Student: The target is a DUF1902 domain-containing protein from Desulfurobacteriaceae: MNRVELYAKDGTLIAGWDVDREVCNEFSSLTNEEIVFEVVNLLIINLKEETGMDFTPNIIISELSRVIVCGREIELEGGNPAH

The starting binder is an antibody Fv, numbered sequentially along each chain: VH: QVQLVQSGAEVKKPGSSVKVSCKASGGSLRLYAVSWVRQAPGQGLEWMGWIYPYNGKTNYAQKFQGRVIITADESSNTAYMELNSLKSEDTAVYYCAKGGYYDSSSPNLSNPGTMDIWGQGTMVTVSS VL: DIVLTQTPLSLPVSLGDQASISCRSSQSLLNSKGINNLHWYLQKPGQSPKLLIYKASNRASGVPDRFSGSGSGTDFTLKISRVEAEDLGVYFCSQLDPLTSSTFGAGTKLELK

Predicted starting complex, target first:
Amino acid sequence: MNRVELYAKDGTLIAGWDVDREVCNEFSSLTNEEIVFEVVNLLIINLKEETGMDFTPNIIISELSRVIVCGREIELEGGNPAH
Amino acid sequence: QVQLVQSGAEVKKPGSSVKVSCKASGGSLRLYAVSWVRQAPGQGLEWMGWIYPYNGKTNYAQKFQGRVIITADESSNTAYMELNSLKSEDTAVYYCAKGGYYDSSSPNLSNPGTMDIWGQGTMVTVSS
Amino acid sequence: DIVLTQTPLSLPVSLGDQASISCRSSQSLLNSKGINNLHWYLQKPGQSPKLLIYKASNRASGVPDRFSGSGSGTDFTLKISRVEAEDLGVYFCSQLDPLTSSTFGAGTKLELK
């Protein structure tokens, strides 16, 4: 429930992490696009620190099929969240 | 899940070149490093280099610098390794492998930053 | 380059034995977040290598719990609590570092006595 998960188009879970309830409350006020942008940027920061690789948000987003944030499921089509 | 299928075995003469392909199915290579690793008969694993297909960035092992060219074609979801100026000691099985990535805040992440999916290998024999 | 030294190079066992394989790195593999970028692979005869343990101690998907990894910094260990026939093959330690090249240890052959 207090968790973020990112799924690739093939259904593979490519990243997931636990979050505090306070973070979940902050997400409740965001649009689907804002949520996707926030979690993808956090992933990019951690990937840079761990591997040295520079990704851009658009590259990551283009490979996602859905994102689950604190129980809220966001499906992406063509790299855009569904409304 | 991603699967990697490599091109078939090759027999080459010294001084020539070989280009091995590594085609992905069931998912995109775009977010992952693709490494090339070889294994001479009866020997261990030798890392040759990697590519990140999304931007074409490469890194080559010093031993192969100047002889290896690693490329990727996003439209065909395929990575390639070309080894030039072949010698008999280049006789080996050549593997491609997909790296994963992860978020460091989640210890149960399913895609570690390692070579988690391997191709079947391509035997390259260099003989006169 | 980082050198990984495995010991032993050959490990004869009986089925049911405990097995222990060592990997020593010429440089620390511990990053600033406390993560060890040391991984273990098993290559069975006639097969491609398969990821077994990542980041020193995490089992890859489908790997039985009789496999465990431990260690930090420069010294790492792979243990098999009860060796089964399917565990026979060559074990490699490896490191992946985008700032340096990836490297493999020379391998440890787990084989029947």
């Amino acid at each position: 429930m207090n968790r973020v998960e990112l799924y690739a188009k093939d259904g593979t879970l490519i990243a997931g992490w636990d979050v505090d309830r306070e973070v979940c409350n902050e997400f409740s006020s965001l649009t689907n696009e804002e949520i996707v942008f926030e979690v993808v940027n956090l992933l990019i920061i951690n990937l840079k620190e761990e591997t040295g690789m520079d990704f851009t948000p658009n590259i990551i987003i283009s490979e996602l099929s859905r994102v689950i944030v604190c129980g809220r499921e966001i499906e992406l089509e063509g790299g855009n969240p569904a409304h | 899940q991603v699967q990697l299928v490599q091109s078939g075995a090759e027999v080459k003469k010294p001084g020539s070149s070989v280009k091995v392909s590594c085609k992905a199915s069931g998912g995109s290579l775009r977010l992952y490093a693709v490494s090339w690793v070889r294994q001479a008969p009866g020997q261990g694993l030798e890392w040759m280099g990697w590519i990140y297909p999304y931007n074409g960035k490469t890194n080559y092992a010093q031993k192969f610098q100047g002889r290896v060219i690693i490329t990727a074609d996003e439209s065909s979801n395929t990575a390639y390794m070309e080894l030039n100026s072949l010698k008999s000691e280049d006789t080996a099985v050549y593997y491609c492998a997909k790296g994963g990535y992860y978020d460091s805040s989640s210890p149960n992440l399913s895609n570690p930053g390692t070579m988690d999916i391997w191709g079947q290998g391509t035997m390259v024999t260099v003989s006169s | 380059d980082i050198v990984l030294t495995q010991t032993p190079l050959s490990l004869p066992v009986s089925l049911g034995d405990q097995a222990s394989i060592s990997c020593r790195s010429s440089q620390s593999l511990l990053n600033s977040k406390g993560i060890n970028n040391l991984h273990w692979y098993l290559q069975k005869p006639g097969q491609s290598p398969k990821l077994l343990i990542y980041k020193a101690s995490n089992r890859a998907s489908g790997v039985p719990d009789r496999f465990s990894g431990s260690g930090s910094g420069t010294d790492f260990t792979l243990k098999i609590s009860r060796v089964e026939a399917e565990d026979l093959g060559v074990y490699f330690c490896s490191q992946l570092d985008p700032l340096t090249s990836s490297t493999f240890g020379a391998g440890t052959k787990l084989e029947l006595k």

How does it sit?

Tutor: In CDR-H1, VH Ser28 hydrogen-bonds to the target's helical Glu63. VH Arg30 forms a salt bridge with Glu63, hydrogen-bonds to Ser62 and leans on Ile59, while VH Leu31 nestles against Phe55, Ile60 and Glu63. In CDR-H2, VH Tyr52 and Tyr54 meet the target loop around Met53. VL Lys33 reaches the target's Asn46 and Glu49, and VL Pro98 rests on Thr51. All structures and outcomes here are computed, not measured, so real binding may differ.

Student: Does VH Y101H + VL K33E make the binder less effective?

Tutor: No, it is predicted to be about equally effective, and the starting design stays. In CDR-H3, VH His101 lies against the target's Leu13 and Ile14, where tyrosine only grazed Ile14. In CDR-L1, VL Glu33 gives up lysine's hydrogen bond and salt bridge and puts a negative charge near the target's Glu49. Gains and losses may cancel.

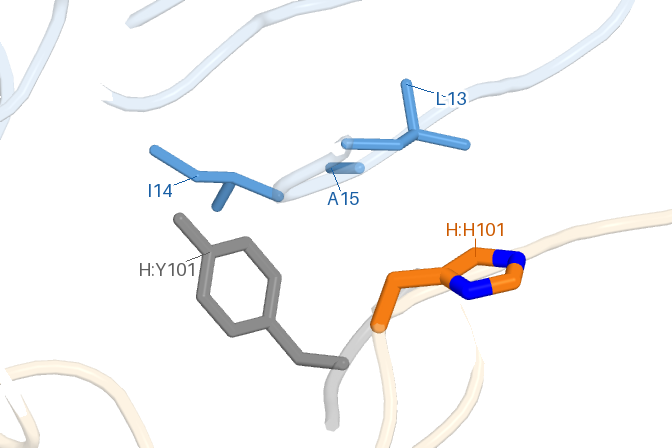
VH Y101H near target Leu13, Ile14 and Ala15, with the old binder laid onto the new pose, the old side chain gray, the new one orange and target residues blue. Only one of the repeated predictions is pictured each time, with dashes for its possible hydrogen bonds; the text follows the consensus of the predictions, so the two can differ.

Student: Suppose VH R30Y + S105L were introduced. What would happen to binding?

Tutor: It would be expected to weaken. No reliable pose emerges, so the new contacts are unknown. Tyrosine cannot reproduce VH Arg30's salt bridge to the target's Glu63, a plausible cost, though replacing VH Ser105, which brushed Trp17 from CDR-H3, could also matter.

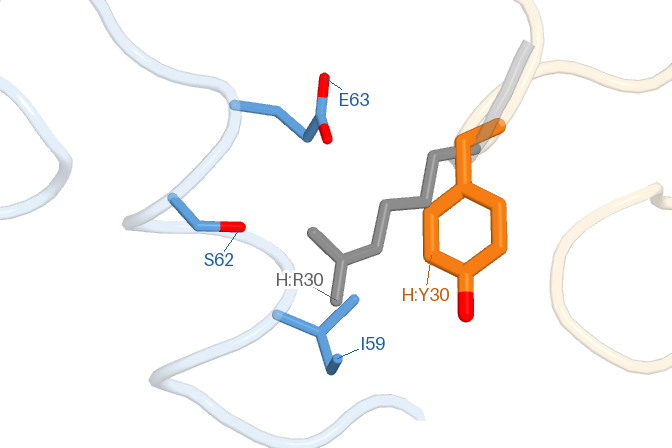
VH R30Y with target Ile59, Ser62 and Glu63.

Student: Tighter or looser binding after VH S28R + L31M?

Tutor: Looser, by prediction, and again the pose is uncertain. A long arginine replaces the small serine bonded to the target's Glu63, and flexible methionine replaces the branched leucine against Phe55 and Ile60. Either could disturb the fit of CDR-H1.

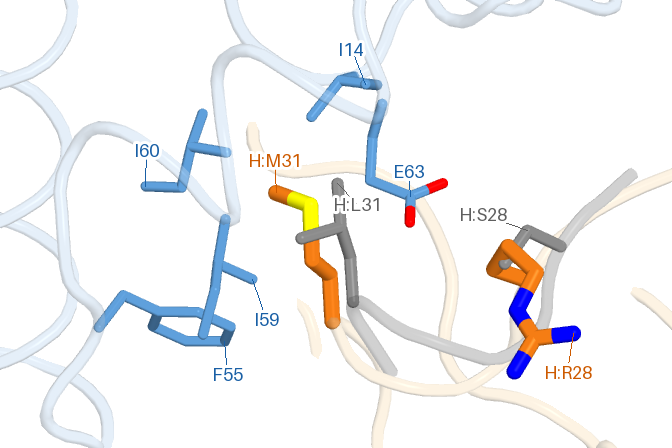
VH S28R + L31M with target Ile14, Phe55, Ile59, Ile60 and Glu63.

Student: After VH R30Y + L109F, how well does it bind?

Tutor: Probably less well, with no trustworthy pose. VH Leu109, in CDR-H3, only skimmed the target strand from Ile14 to Gly16. Both trials that remove VH Arg30 fare worse, which casts suspicion on the lost salt bridge, but neither isolates it.

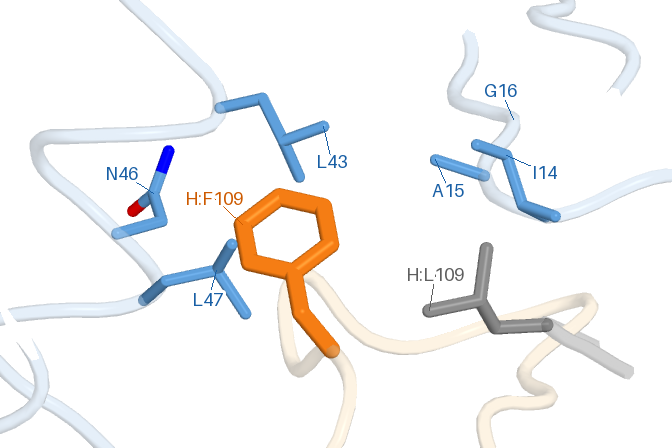
VH L109F laid onto the earlier pose, near target Ile14 to Gly16, Leu43, Asn46 and Leu47.

Student: Does VH L31F make it a better binder?

Tutor: No, a worse one is predicted, and it has no dependable pose. This edit stands alone, so position 31 itself is sensitive. Both side chains are hydrophobic, which suggests that the space by the target's Phe55, Ile60 and Glu63 suits leucine's shape better than a rigid ring.

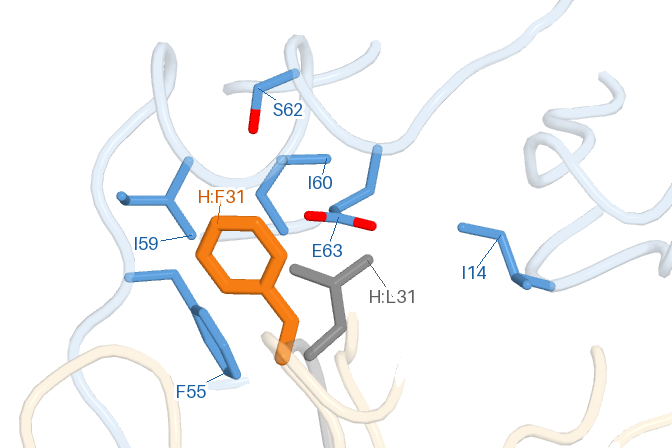
VH L31F laid onto the earlier pose, near target Ile14, Phe55, Ile59, Ile60 and Glu63.

Student: What about VH Y32F + N111I? Worth it?

Tutor: Probably, yes. A gain in binding is predicted, and this becomes the best design so far. VH Asn111, in CDR-H3, had no stable contact, whereas isoleucine settles against Leu47, Glu50 and Thr51 on a target helix. VH Phe32, in CDR-H1, has no consistent contact, where tyrosine grazed Ile14. Elsewhere, VH Asn55, Asp103 and Leu109 pick up the target's Met53, Leu13 and Trp17 respectively, while VH Arg30 loses its bond to Ser62. New hydrophobic burial at 111 is the likelier explanation, though the edits are not separated.

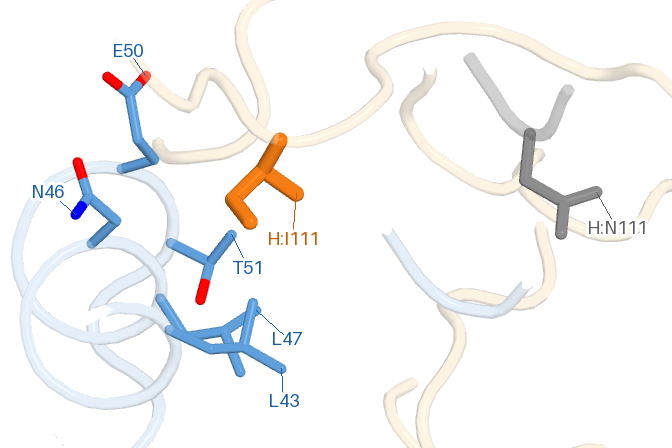
VH N111I with target Leu43, Asn46, Leu47, Glu50 and Thr51, the old binder laid onto the new pose.

Student: Does VH L109F, added alone to that design, make it less effective?

Tutor: No, the prediction is about level, so leucine stays. Both side chains contact the target's Trp17, Leu43 and Asn46, and this site appears to have room for either. New backbone hydrogen bonds to the target's Asp10 and Ile14 appear elsewhere and VL Pro98 leaves Thr51, with no clear net benefit.

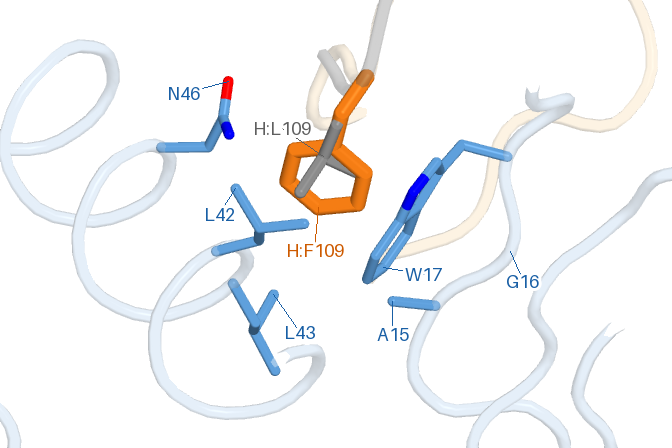
VH L109F with target Ala15, Gly16, Trp17, Leu42, Leu43 and Asn46.

Student: Suppose VH L31Y + F32S went in. What then?

Tutor: Binding would probably weaken sharply, and the complex cannot be placed with confidence. Another ring replaces the leucine beside the target's Phe55 and Ile60, echoing L31F. VH Phe32 had no firm target contact, but shrinking it to serine might remove support for CDR-H1.

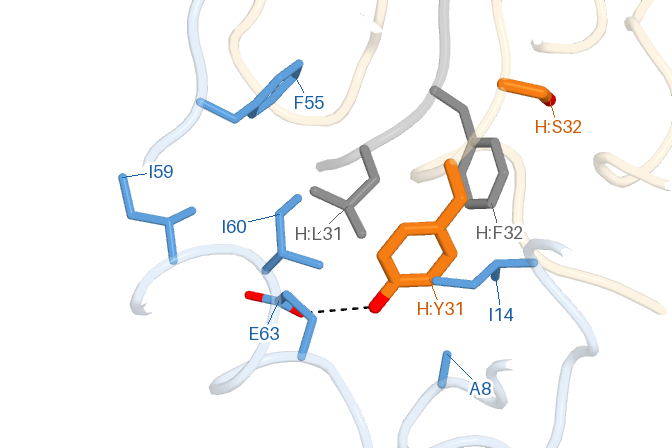
VH L31Y + F32S with target Ala8, Ile14, Phe55, Ile59, Ile60 and Glu63.

Student: Tighter or looser after VH D103G + S104N?

Tutor: Looser, in the model. In CDR-H3, VH Asp103 formed a salt bridge with the target's Arg3 and touched Leu13, while VH Ser104 made backbone hydrogen bonds with Arg3 and Gly16. The replacements only hover near these strands, and contacts with the target's Met53 and Glu50 also slip. Glycine removes the charge and adds flexibility, so the loop may lose its alignment, though asparagine could contribute too.

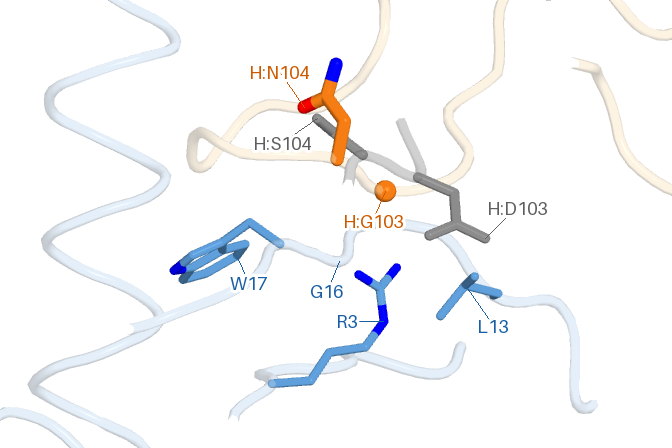
VH D103G + S104N with target Arg3, Leu13, Gly16 and Trp17.

Student: After VH L31F + L109I, how well does it bind?

Tutor: Probably far less well, with no credible pose. Phenylalanine at 31 was already unfavorable alone. Isoleucine at 109 branches closer to the backbone than leucine and might fit the target's Trp17 and Leu43 poorly, but its share is unknown.

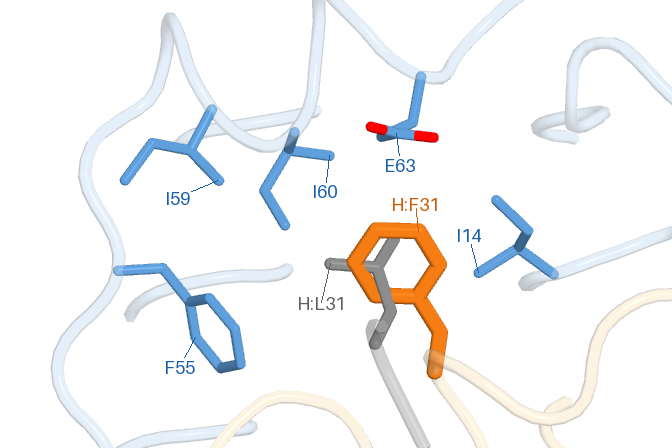
VH L31F with target Ile14, Phe55, Ile59, Ile60 and Glu63.

Student: Does VH S110R + I111M make a better binder?

Tutor: No, a much worse one is predicted, and its placement is unresolved. VH Ser110 was just within reach of the target's Glu50, so arginine might seem a natural partner, but nothing shows a salt bridge forming. Its bulk may crowd CDR-H3, or methionine may fit Leu47, Glu50 and Thr51 less snugly than isoleucine.

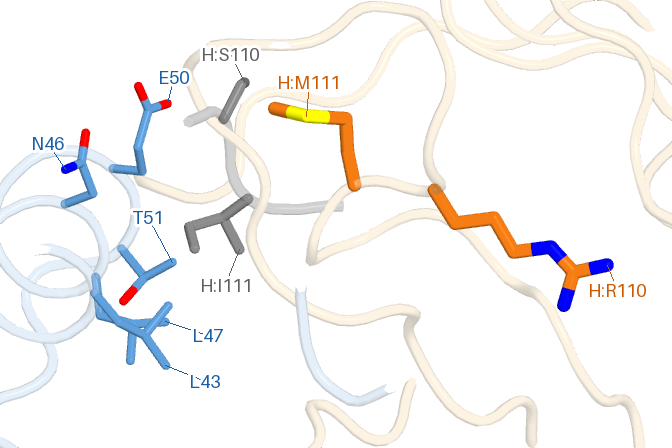
VH S110R + I111M laid onto the earlier pose, near target Leu43, Asn46, Leu47, Glu50 and Thr51.

Student: Is VH Y54A worth it?

Tutor: Probably not; binding is predicted to fall. This CDR-H2 tyrosine spanned the target's Met53, Phe55 and Ile59, and alanine reaches only Phe55. VH Tyr52 picks up Phe55, but VH Arg30, Asp103 and Leu109 each lose some packing. The broad ring seems both to cover a hydrophobic patch and to steady the wider interface.

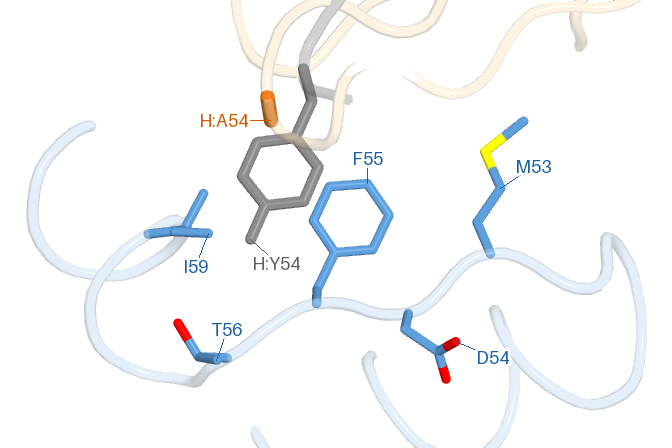
VH Y54A with target Met53, Asp54, Phe55, Thr56 and Ile59.

Student: Does VH Y101P + S106G make the binder less effective?

Tutor: No, it is predicted to be more effective, and it becomes the best design so far. VH Pro101 keeps tyrosine's contact with the target's Leu13 but drops Ile14, and VH Gly106 preserves serine's backbone bond with Asp18. The gain in contacts comes at VH Tyr102, which adds a backbone bond with Ile14 and lies against Ala15 and Leu47, while VH Ile111 lets go of Leu47. Proline's rigidity and glycine's freedom may help CDR-H3 follow the target strand, but neither can be credited alone.

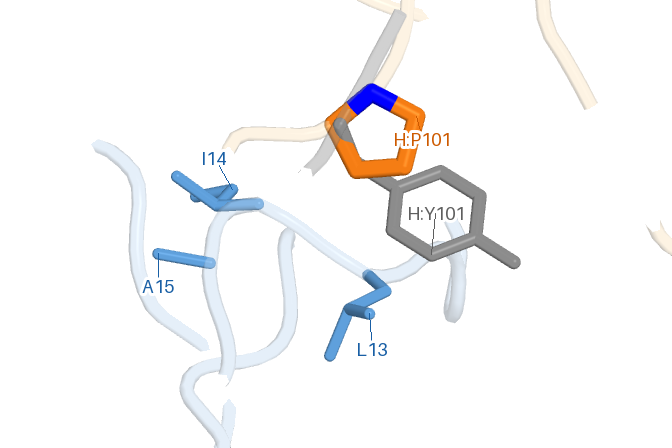
VH Y101P with target Leu13, Ile14 and Ala15.

Student: Suppose VH Y52F were introduced next. What would happen?

Tutor: Binding would probably weaken. Without the hydroxyl, this CDR-H2 ring still meets the target's Met53 and adds Thr51, while VH Tyr54 loses Met53. The hydroxyl may help position the two rings, but it had no evident hydrogen bond to the target, and the contacts do not fully explain the drop.

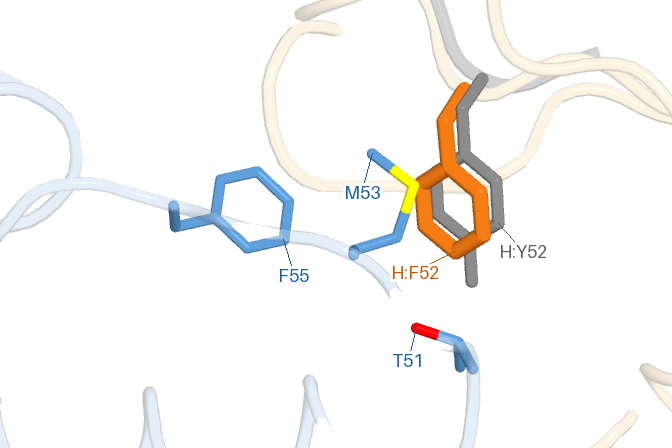
VH Y52F with target Thr51, Met53 and Phe55.

Student: Tighter or looser after VH Y52F + Y102F?

Tutor: Much looser, by prediction. VH Phe52 makes the same contacts as in the previous trial. VH Phe102 keeps the backbone bonds with the target's Ile14 and Gly16 and the packing with Ala15 and Leu47, but both it and VH Leu31 lose their packing with Ile14. The fall exceeds that of Y52F alone, suggesting that the hydroxyl at 102 matters as well.

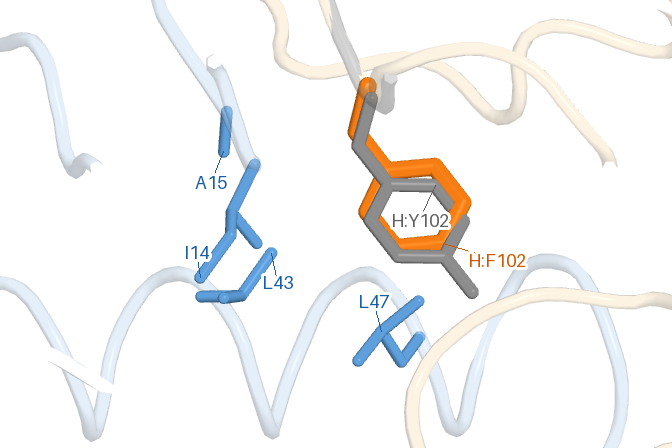
VH Y102F with target Ile14, Ala15, Leu43 and Leu47.

Student: After VH G26H + Y102M, how well does it bind?

Tutor: Probably far less well. In CDR-H1, VH His26 only brushes the target's Asp10, as glycine did. VH Met102 keeps the backbone bonds and trades side-chain contact with Ile14 for Leu43, while VH Tyr54 loses Met53. Both replacements at 102 give up packing with Ile14, hinting that tyrosine fits best, although losing glycine's flexibility at 26 could also hurt.

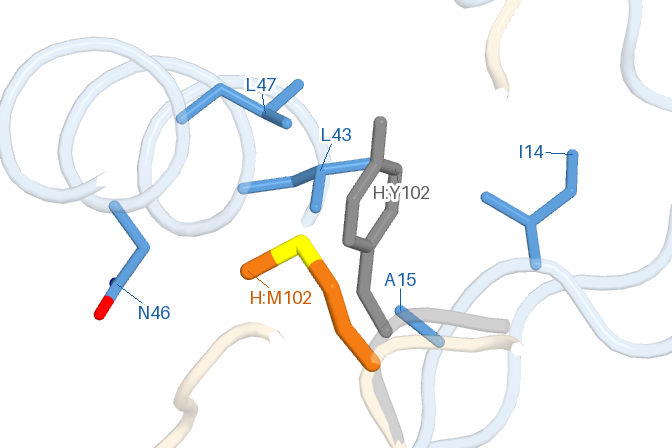
VH Y102M with target Ile14, Ala15, Leu43, Asn46 and Leu47.

Student: Does VL P98F make it a better binder?

Tutor: Yes, by prediction it does, and the edit is kept. By this stage VL Pro98, in CDR-L3, only grazed the target's Glu50, whereas phenylalanine rests against Thr51. VH Tyr52 also gains Phe55, and VH Ile111 gains Asn46 and Leu47. The larger ring plausibly fills space at the end of the helix and helps seat its neighbors.

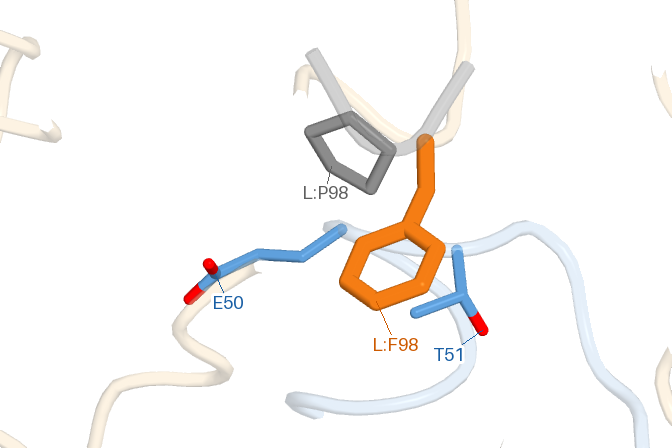
VL P98F with target Glu50 and Thr51.

Student: Which design is best overall?

Tutor: That one, carrying VH Y32F + Y101P + S106G + N111I and VL P98F. Its interface is modelled confidently, and it is predicted to bind far better than the start: VH: QVQLVQSGAEVKKPGSSVKVSCKASGGSLRLFAVSWVRQAPGQGLEWMGWIYPYNGKTNYAQKFQGRVIITADESSNTAYMELNSLKSEDTAVYYCAKGGPYDSSGPNLSIPGTMDIWGQGTMVTVSS VL: DIVLTQTPLSLPVSLGDQASISCRSSQSLLNSKGINNLHWYLQKPGQSPKLLIYKASNRASGVPDRFSGSGSGTDFTLKISRVEAEDLGVYFCSQLDFLTSSTFGAGTKLELK

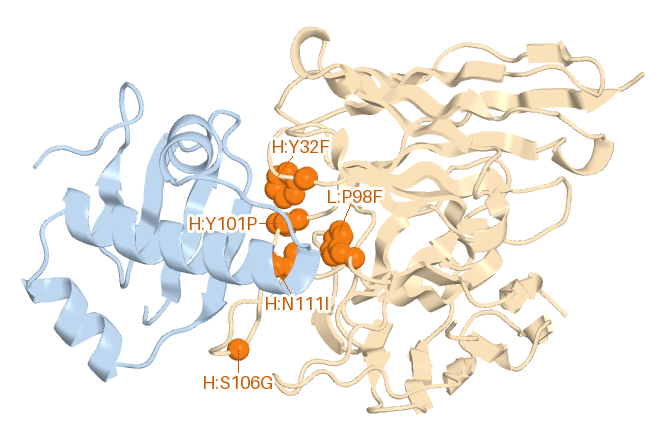
The final complex, with the target pale blue, the binder pale orange and side chains that differ from the start as orange spheres.

Student: So what does this target want from a binder?

Tutor: The predictions favor a CDR-H3 that bonds backbone to backbone with the target's Ile14, Gly16 and Asp18, with proline and glycine together at VH 101 and 106, tyrosine at 102, serine at 104 and an acidic 103 facing Arg3. Along the helix from Leu43 to Thr51 they favor hydrophobic side chains: isoleucine at VH 111, leucine or phenylalanine at VH 109, and phenylalanine at VL 98. Around the target's Met53, Phe55, Ile59 and Glu63, they favor tyrosines at VH 52 and 54, leucine at 31, and probably serine at 28 and arginine at 30.

They argue against rings at VH 31, shrinking VH 54 and removing the hydroxyl at VH 52. Less certainly, since the evidence comes from paired edits, they also discourage replacing VH Tyr102, giving up the salt bridges to the target's Arg3 and Glu63, and putting long, flexible side chains at VH 110 and 111.